The surface that this 80-residue minibinder covers on glutathione S-transferase from Timema combines a largely hydrophobic stretch of helices with the edge of a β-strand and its neighbouring loops. The binder meets it with an N-terminal loop, a short strand and its helices, chiefly the first and third.

Target sequence: MKLNPQHTVPTIDDNGFILSESRAIMGYFVNQYAKDDSLYPKDPKKRAMVDQKLYFDIGTLYQRFLNYFMPIAWKGMKPDAEALEKLEEAVGFLNSYLEGQGWVAGEDISIADYAIAVTMSNIEVREQAD

Starting binder sequence: MLFKRLNKPLGSLIEAPEEFEGITSVSDVNEELKKIMEKYGVDSNITIYVPDDSDDPSEEVMIILKFLLLVRESALEGKQ

Predicted complex (target, then binder):
């Protein structure tokens, strides 16, 4: 089985506009093509909360997923208990963000919820393969 | 299980419509992107590229397709 390390950084070409990173692409689609800004609000405080959770996703949740699973999947290493503990901690943070409010960045659904859903799907797939 | 359940299940956000069930390549994704853009009468070509050797689209690629459909369907509903 080919290791799937490149959950690939997709790139779009929108009539000559080139953009990479799915999280950035989702924001662009809302700004360019959505009827309104509900999924990526232009209000500075609301956008800051969405941005905060996008950075949590890529900088903490996804990174700790890679730190734990990449050595196992690509290098055949044994599970690292410290890396697992850090990943479990990140999932715990995610649960706390969802507790008592509707969505990850606040009362309204946003692109951050979609980005995190993809990361959690990857975690679940890799957990089942082990 | 390591990650048995979030307090709020987010998996429904990434469920694909039935029309995406036949998608097994990035070429198939690009065909669906074209259909979405044509349906709304917008003359915009969006093409997705991935580095090397992707036979099946990743969830990250699929979310791009699903998200474009989501935002365009919302806009279409306002034009009834």
């Amino acid at each position: 089985m080919k290791l799937n390390p490149q959950h690939t950084v997709p790139t779009i070409d929108d009539n000559g506009f080139i953009l990479s990173e799915s999280r950035a692409i989702m924001g662009y689609f809302v700004n360019q093509y959505a009827k309104d800004d509900s999924l990526y609000p232009k209000d500075p405080k609301k956008r800051a909360m969405v941005d905060q959770k996008l950075y949590f996703d890529i900088g903490t949740l996804y990174q700790r997923f890679l730190n734990y699973f990449m050595p196992i999947a690509w290098k055949g290493m044994k599970p690292d208990a410290e890396a697992l503990e850090k990943l479990e901690e990140a999932v715990g943070f995610l649960n706390s963000y969802l507790e008592g409010q509707g969505w990850v960045a606040g009362e309204d659904i946003s692109i951050a919820d979609y980005a995190i859903a993809v990361t959690m799907s990857n975690i679940e797939v890799r957990e089942q393969a082990d | 299980m390591l990650f048995k359940r979030l307090n709020k299940p987010l998996g429904s956000l990434i469920e694909a419509p039935e029309e995406f069930e036949g998608i097994t390549s990035v070429s198939d994704v690009n065909e669906e992107l074209k259909k979405i853009m044509e349906k709304y009468g917008v003359d915009s070509n969006i093409t997705i590229y991935v580095p090397d050797d992707s036979d099946d689209p990743s969830e990250e690629v699929m979310i791009i397709l699903k998200f474009l459909l989501l935002v365009r369907e919302s806009a279409l509903e306002g034009k009834q």

Every structure here is computed, and each change in binding is a model's assessment of a predicted interface, not a measurement.

The first trial makes L2K/L10E in the binder's N-terminal loop and first helix, and it scores below the starting design. L2 rests against target L84 and E127, whereas lysine keeps only the backbone hydrogen bond to E127. L10 lies on target W103 and A117, but glutamate merely grazes W103. Lost hydrophobic packing is the likely cost, though it cannot be divided between the mutations, and both are discarded.

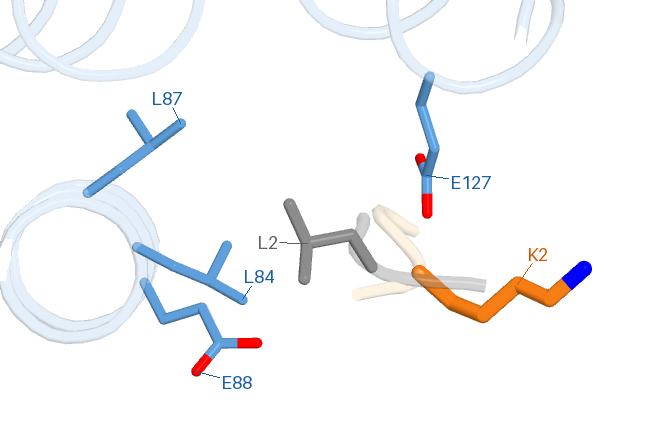
L2K is shown with target L84, L87, E88 and E127, with the old side chain gray, the new one orange and target residues blue. Dashes in these pictures mark polar contacts in a single prediction; the discussion ignores those that don't recur across predictions.

L68I/L70K, in the third helix, is predicted to weaken binding. Isoleucine retains the contact of L68 with target F29 but loses Y33, and lysine hardly reaches target Y114, against which L70 packs. These aromatic rings may be better covered by leucine than by a β-branched or charged side chain. The starting design stays.

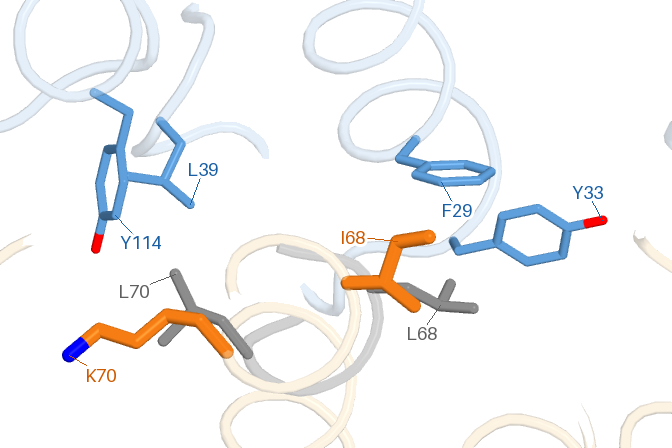
L68I and L70K are shown with target F29, Y33, L39 and Y114.

With S44V/N45Y, in the loop before the binder's strand, the design scores far below the start. The serine hydrogen-bonds to target D14 and Y33, while valine, lacking a hydroxyl, only leans on Y33. The backbone of N45 hydrogen-bonds to target N15, and these bonds vanish with tyrosine. The loop appears to depend on a close polar fit, and the pair is dropped.

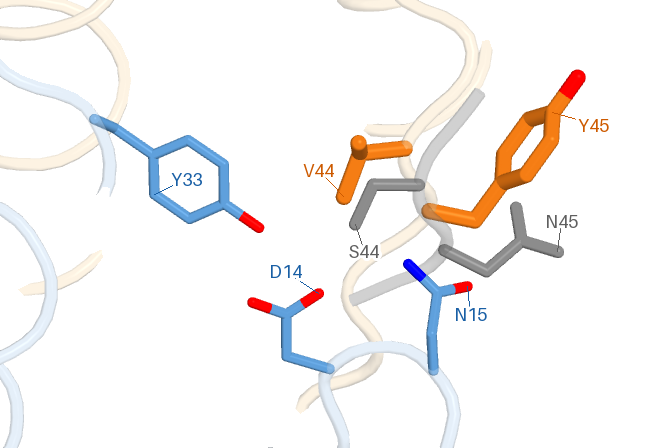
S44V and N45Y are shown with target D14, N15 and Y33.

The next trial, L2R/S44Y, is predicted to bind more weakly than the start and is set aside. Arginine only brushes target E88 and E127, giving up the leucine's packing and backbone hydrogen bond. Tyrosine finds no stable partner in place of target D14 and Y33, perhaps because its hydroxyl lies too far from the backbone. Either loss could be responsible.

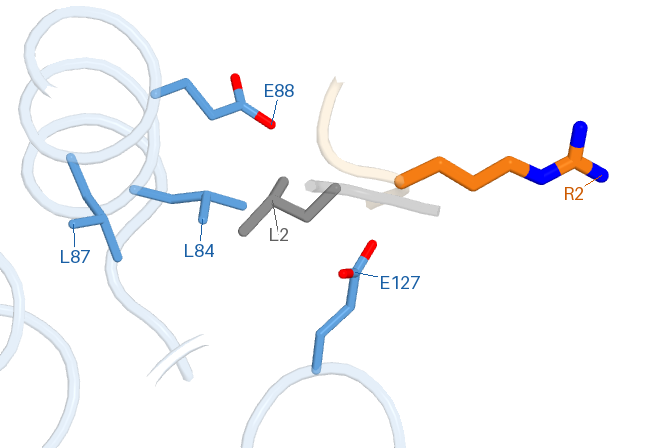
L2R is shown with target L84, L87, E88 and E127.

M1F/V71I scores level with the start and is not retained. At the N-terminus, phenylalanine lies against target E127 as methionine does. In the third helix, isoleucine adds target F29 to the valine's contacts with Y33 and A34, but binder I64 and R72 lose some packing, which may offset the gain.

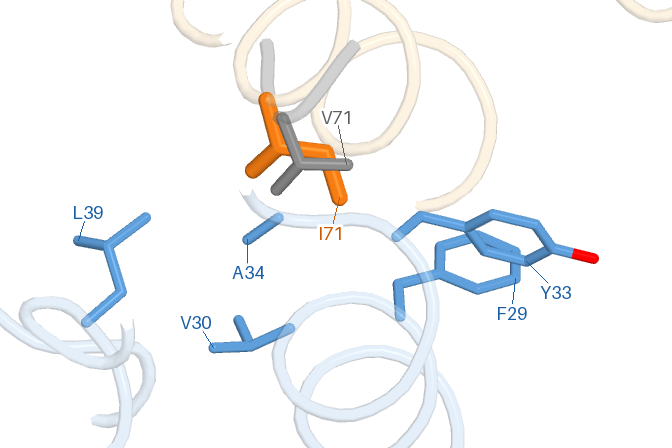
V71I is shown with target F29, V30, Y33, A34 and L39.

F67M, also in the third helix, is predicted to strengthen binding and is carried forward. Phenylalanine sits among target M26, F29, V30, L39, I111 and Y114, and methionine keeps all but V30 and L39. Meanwhile binder I63 gains target M26 and Y114, and binder V71 picks up V30. A flexible hydrophobic side chain may let the surrounding helix settle better than a rigid ring does.

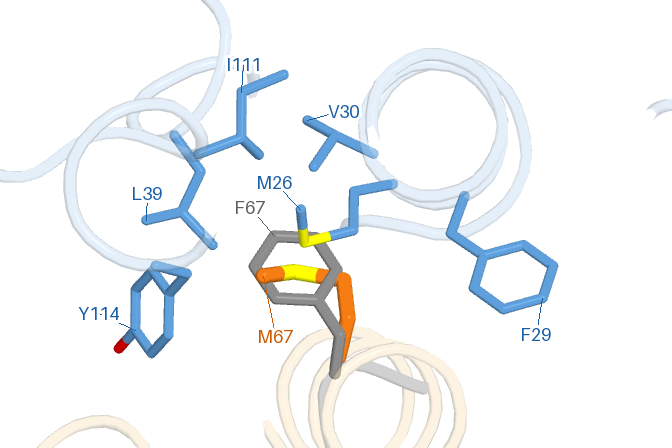
F67M is shown with target M26, F29, V30, L39, I111 and Y114.

Adding F3V/R72M gives a design that scores above its F67M parent, and both mutations are kept. In the N-terminal loop, F3, by now against target M120 and S121, gives way to a valine against E124. In the third helix, R72 touches target Y33, while methionine covers both Y33 and F29, plausibly because an uncharged chain suits these rings. The binder also shifts on the target, bringing its L2 onto target L87 and E88 and its L10 onto L94, so the gain need not be local.

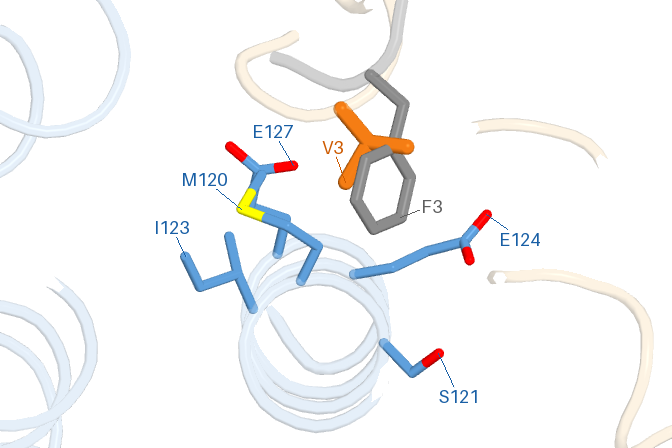
F3V is shown with target M120, S121, I123, E124 and E127.

R5Y leaves predicted binding about the same. In the N-terminal loop, a backbone hydrogen bond to target N95 is exchanged for packing of the tyrosine on V91, L94 and M120. The exchange seems roughly even, and arginine remains.

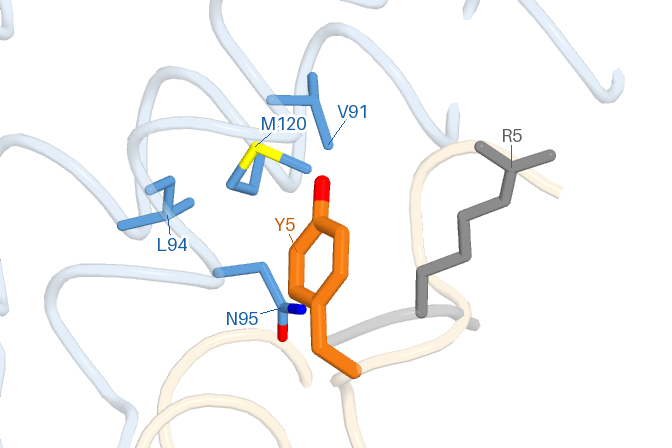
R5Y is shown with target V91, L94, N95 and M120.

The pair I14V/I64F scores alongside the best design so far and is not adopted. In the first helix, valine preserves the isoleucine's contacts with target A117, M120 and S121. In the third, phenylalanine reaches beyond target P10 to S22, M26 and V118, though binder L2 and V61 lose contacts. The broader packing brings no evident advantage.

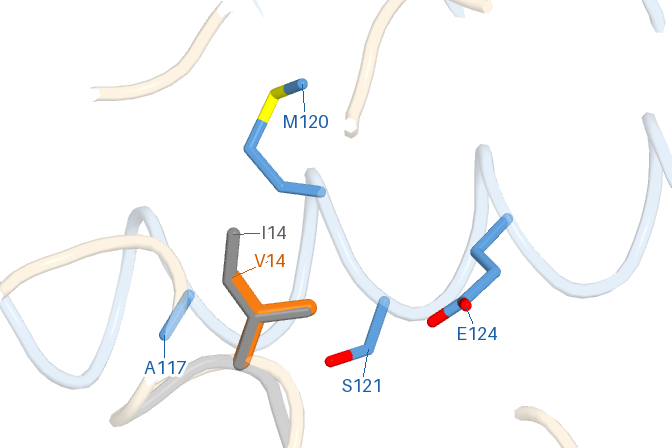
I14V is shown with target A117, M120, S121 and E124.

The reversion V3F makes no appreciable difference to predicted binding, so valine stays. In place of the valine's contact with target E124, phenylalanine packs on L87, E88, V91, I123 and E127, while binder L2 loses L87, E88 and I123. The neighbours seem able to substitute for each other on this patch. Because M72 is still present, the result suggests that R72M supplied most of the earlier gain.

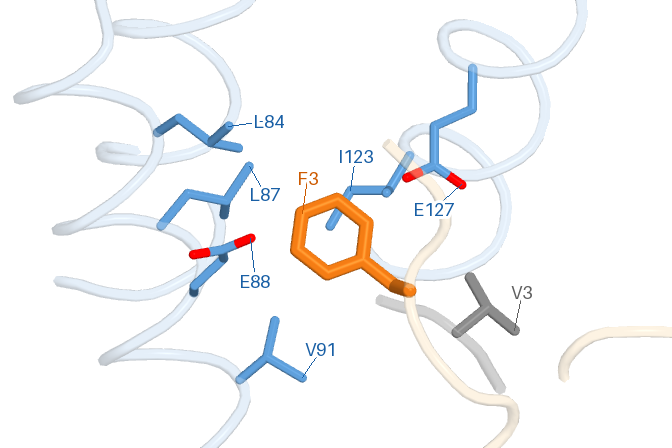
V3F is shown with target L84, L87, E88, V91, I123 and E127, with the old binder laid onto the new pose.

For Y49R/E60Y, predicted binding is essentially unchanged, and neither mutation is kept. Arginine in the binder's strand loses side-chain packing on target T11 but maintains the backbone pairing. In the third helix, tyrosine gives up the salt bridge from E60 to target R126, keeps N122 and adds V125. Neither the ring at 49 nor that salt bridge appears essential.

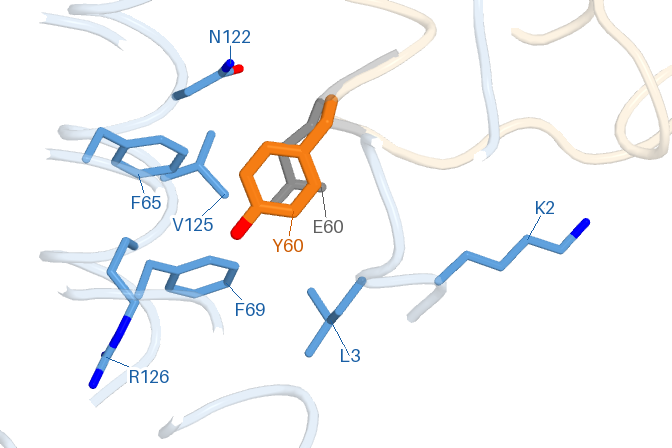
E60Y is shown with target K2, L3, F65, F69, N122, V125 and R126.

S44N scores on a par with the best design so far, which keeps its serine. Asparagine preserves the hydrogen bonds to target D14 and Y33 and adds another to N15. Set beside the trials containing valine or tyrosine here, this suggests that a small polar side chain suits the position.

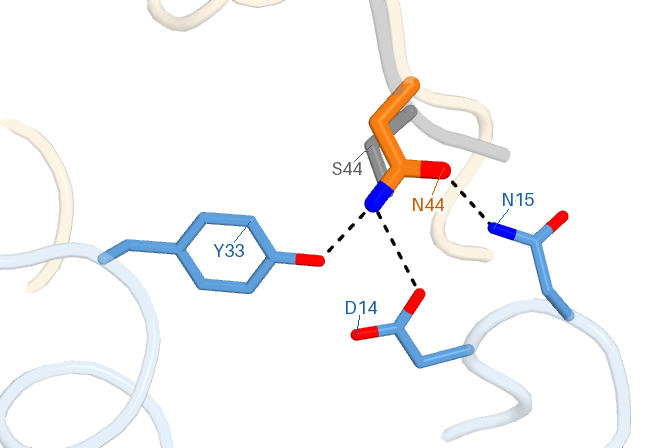
S44N is shown with target D14, N15 and Y33.

Predicted binding also holds steady with V3P/L10K, which is not carried forward. Proline leaves target E124 and only skims Y68, and lysine replaces the leucine's packing on target L94 and D113 with a backbone hydrogen bond to N95. Binder L6 takes over target L87 and E88 from L2. This rearrangement may compensate, and it cautions against blaming the L2K/L10E result simply on a charge at position 10.

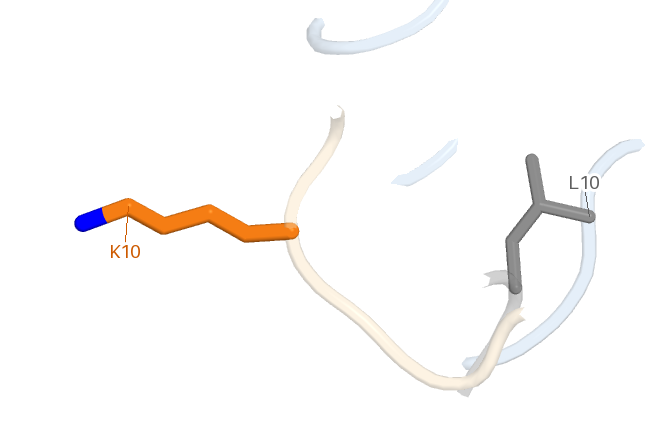
L10K is shown with the old binder laid onto the new pose and no target residue near enough to draw.

L6Q/E59Q scores about even with the best design so far and is likewise left out. In the N-terminal loop, glutamine abandons the leucine's packing on target L94 and M120 and scarcely meets N95. In the third helix, Q59 rests on target V125 as E59 does. The contacts do not explain why the lost packing costs so little.

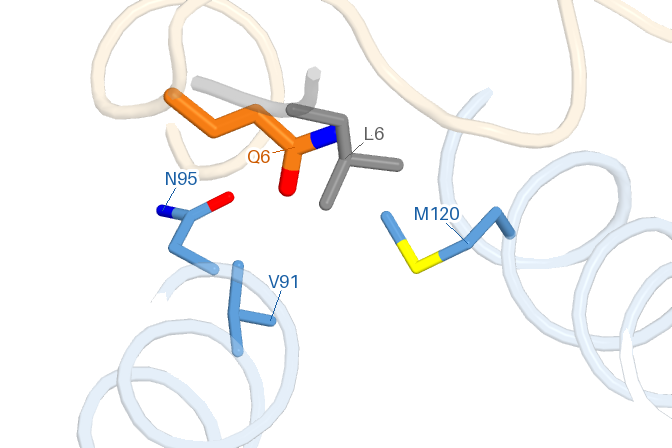
L6Q is shown with target V91, N95 and M120.

P9N/V50L is predicted to strengthen binding, and both mutations are retained. In the first helix, P9 is only in glancing contact with target G102 and W103, whereas asparagine hydrogen-bonds to the G102 backbone and packs on W103. Just past the binder's strand, V50 barely reaches target V9, while the longer leucine lies on T8 and P10. Each mutation firms up a marginal contact, so either or both may account for the gain.

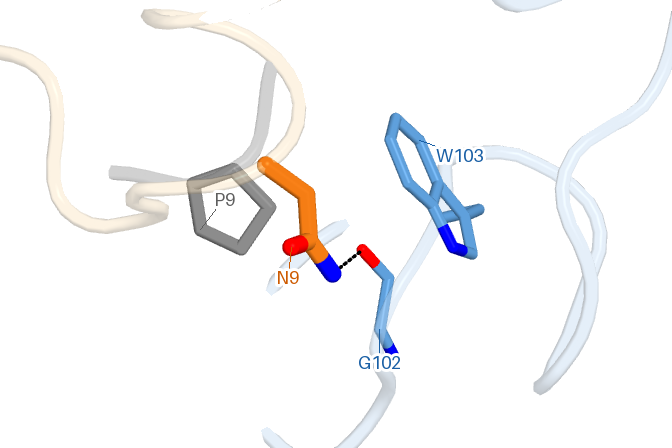
P9N is shown with target G102 and W103.

M72I produces no clear change in predicted binding, and methionine stays. Isoleucine covers the same target rings, F29 and Y33, suggesting that hydrophobic character matters more here than exact shape.

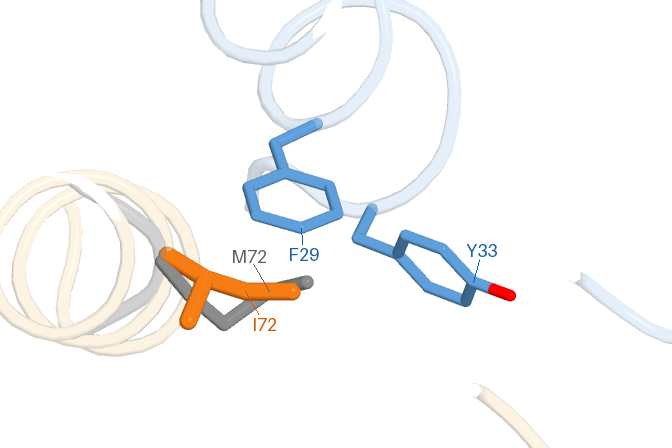
M72I is shown with target F29 and Y33.

The best design overall carries F3V/P9N/V50L/F67M/R72M. It scores far above the start, and its interface is predicted with confidence.

Final binder sequence: MLVKRLNKNLGSLIEAPEEFEGITSVSDVNEELKKIMEKYGVDSNITIYLPDDSDDPSEEVMIILKMLLLVMESALEGKQ

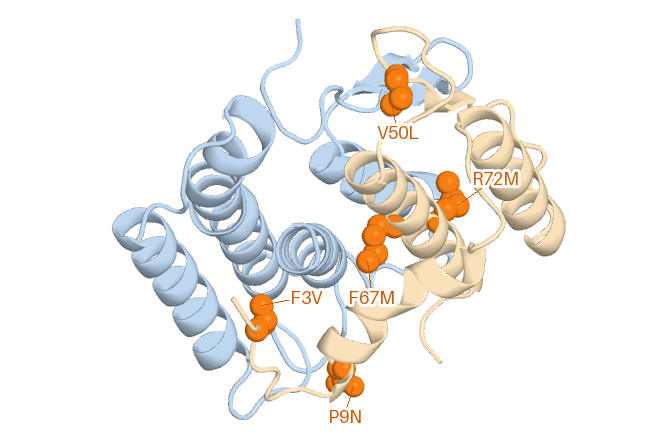
The whole final complex is shown with the target pale blue, the binder pale orange and side chains that differ from the start as orange spheres.

For this target, the predictions favor a hydrophobic third helix laid across target M26, F29, Y33, Y114 and V118. They favor methionine over phenylalanine at binder position 67 and methionine or isoleucine at 72, with leucines retained at 68 and 70. In the first helix, binder L10, L13 and I14 cover the region around target A117. At the margins, asparagine at 9 and leucine at 50 are favored together, reaching the target's G102 backbone and its T8 and P10, respectively.

The target's strand edge calls for backbone pairing, from binder positions 47 and 49 to target D13 and T11, and for small polar residues in the preceding loop, such as serine or asparagine at 44 and asparagine at 45. The changes to avoid, each seen only in paired mutations, are hydrophobic or bulky replacements in that loop, above all S44V/N45Y, and positive charges at binder position 2 or 70. Extra contacts alone, such as those of a tyrosine at 5 or a phenylalanine at 3, do not reliably strengthen predicted binding.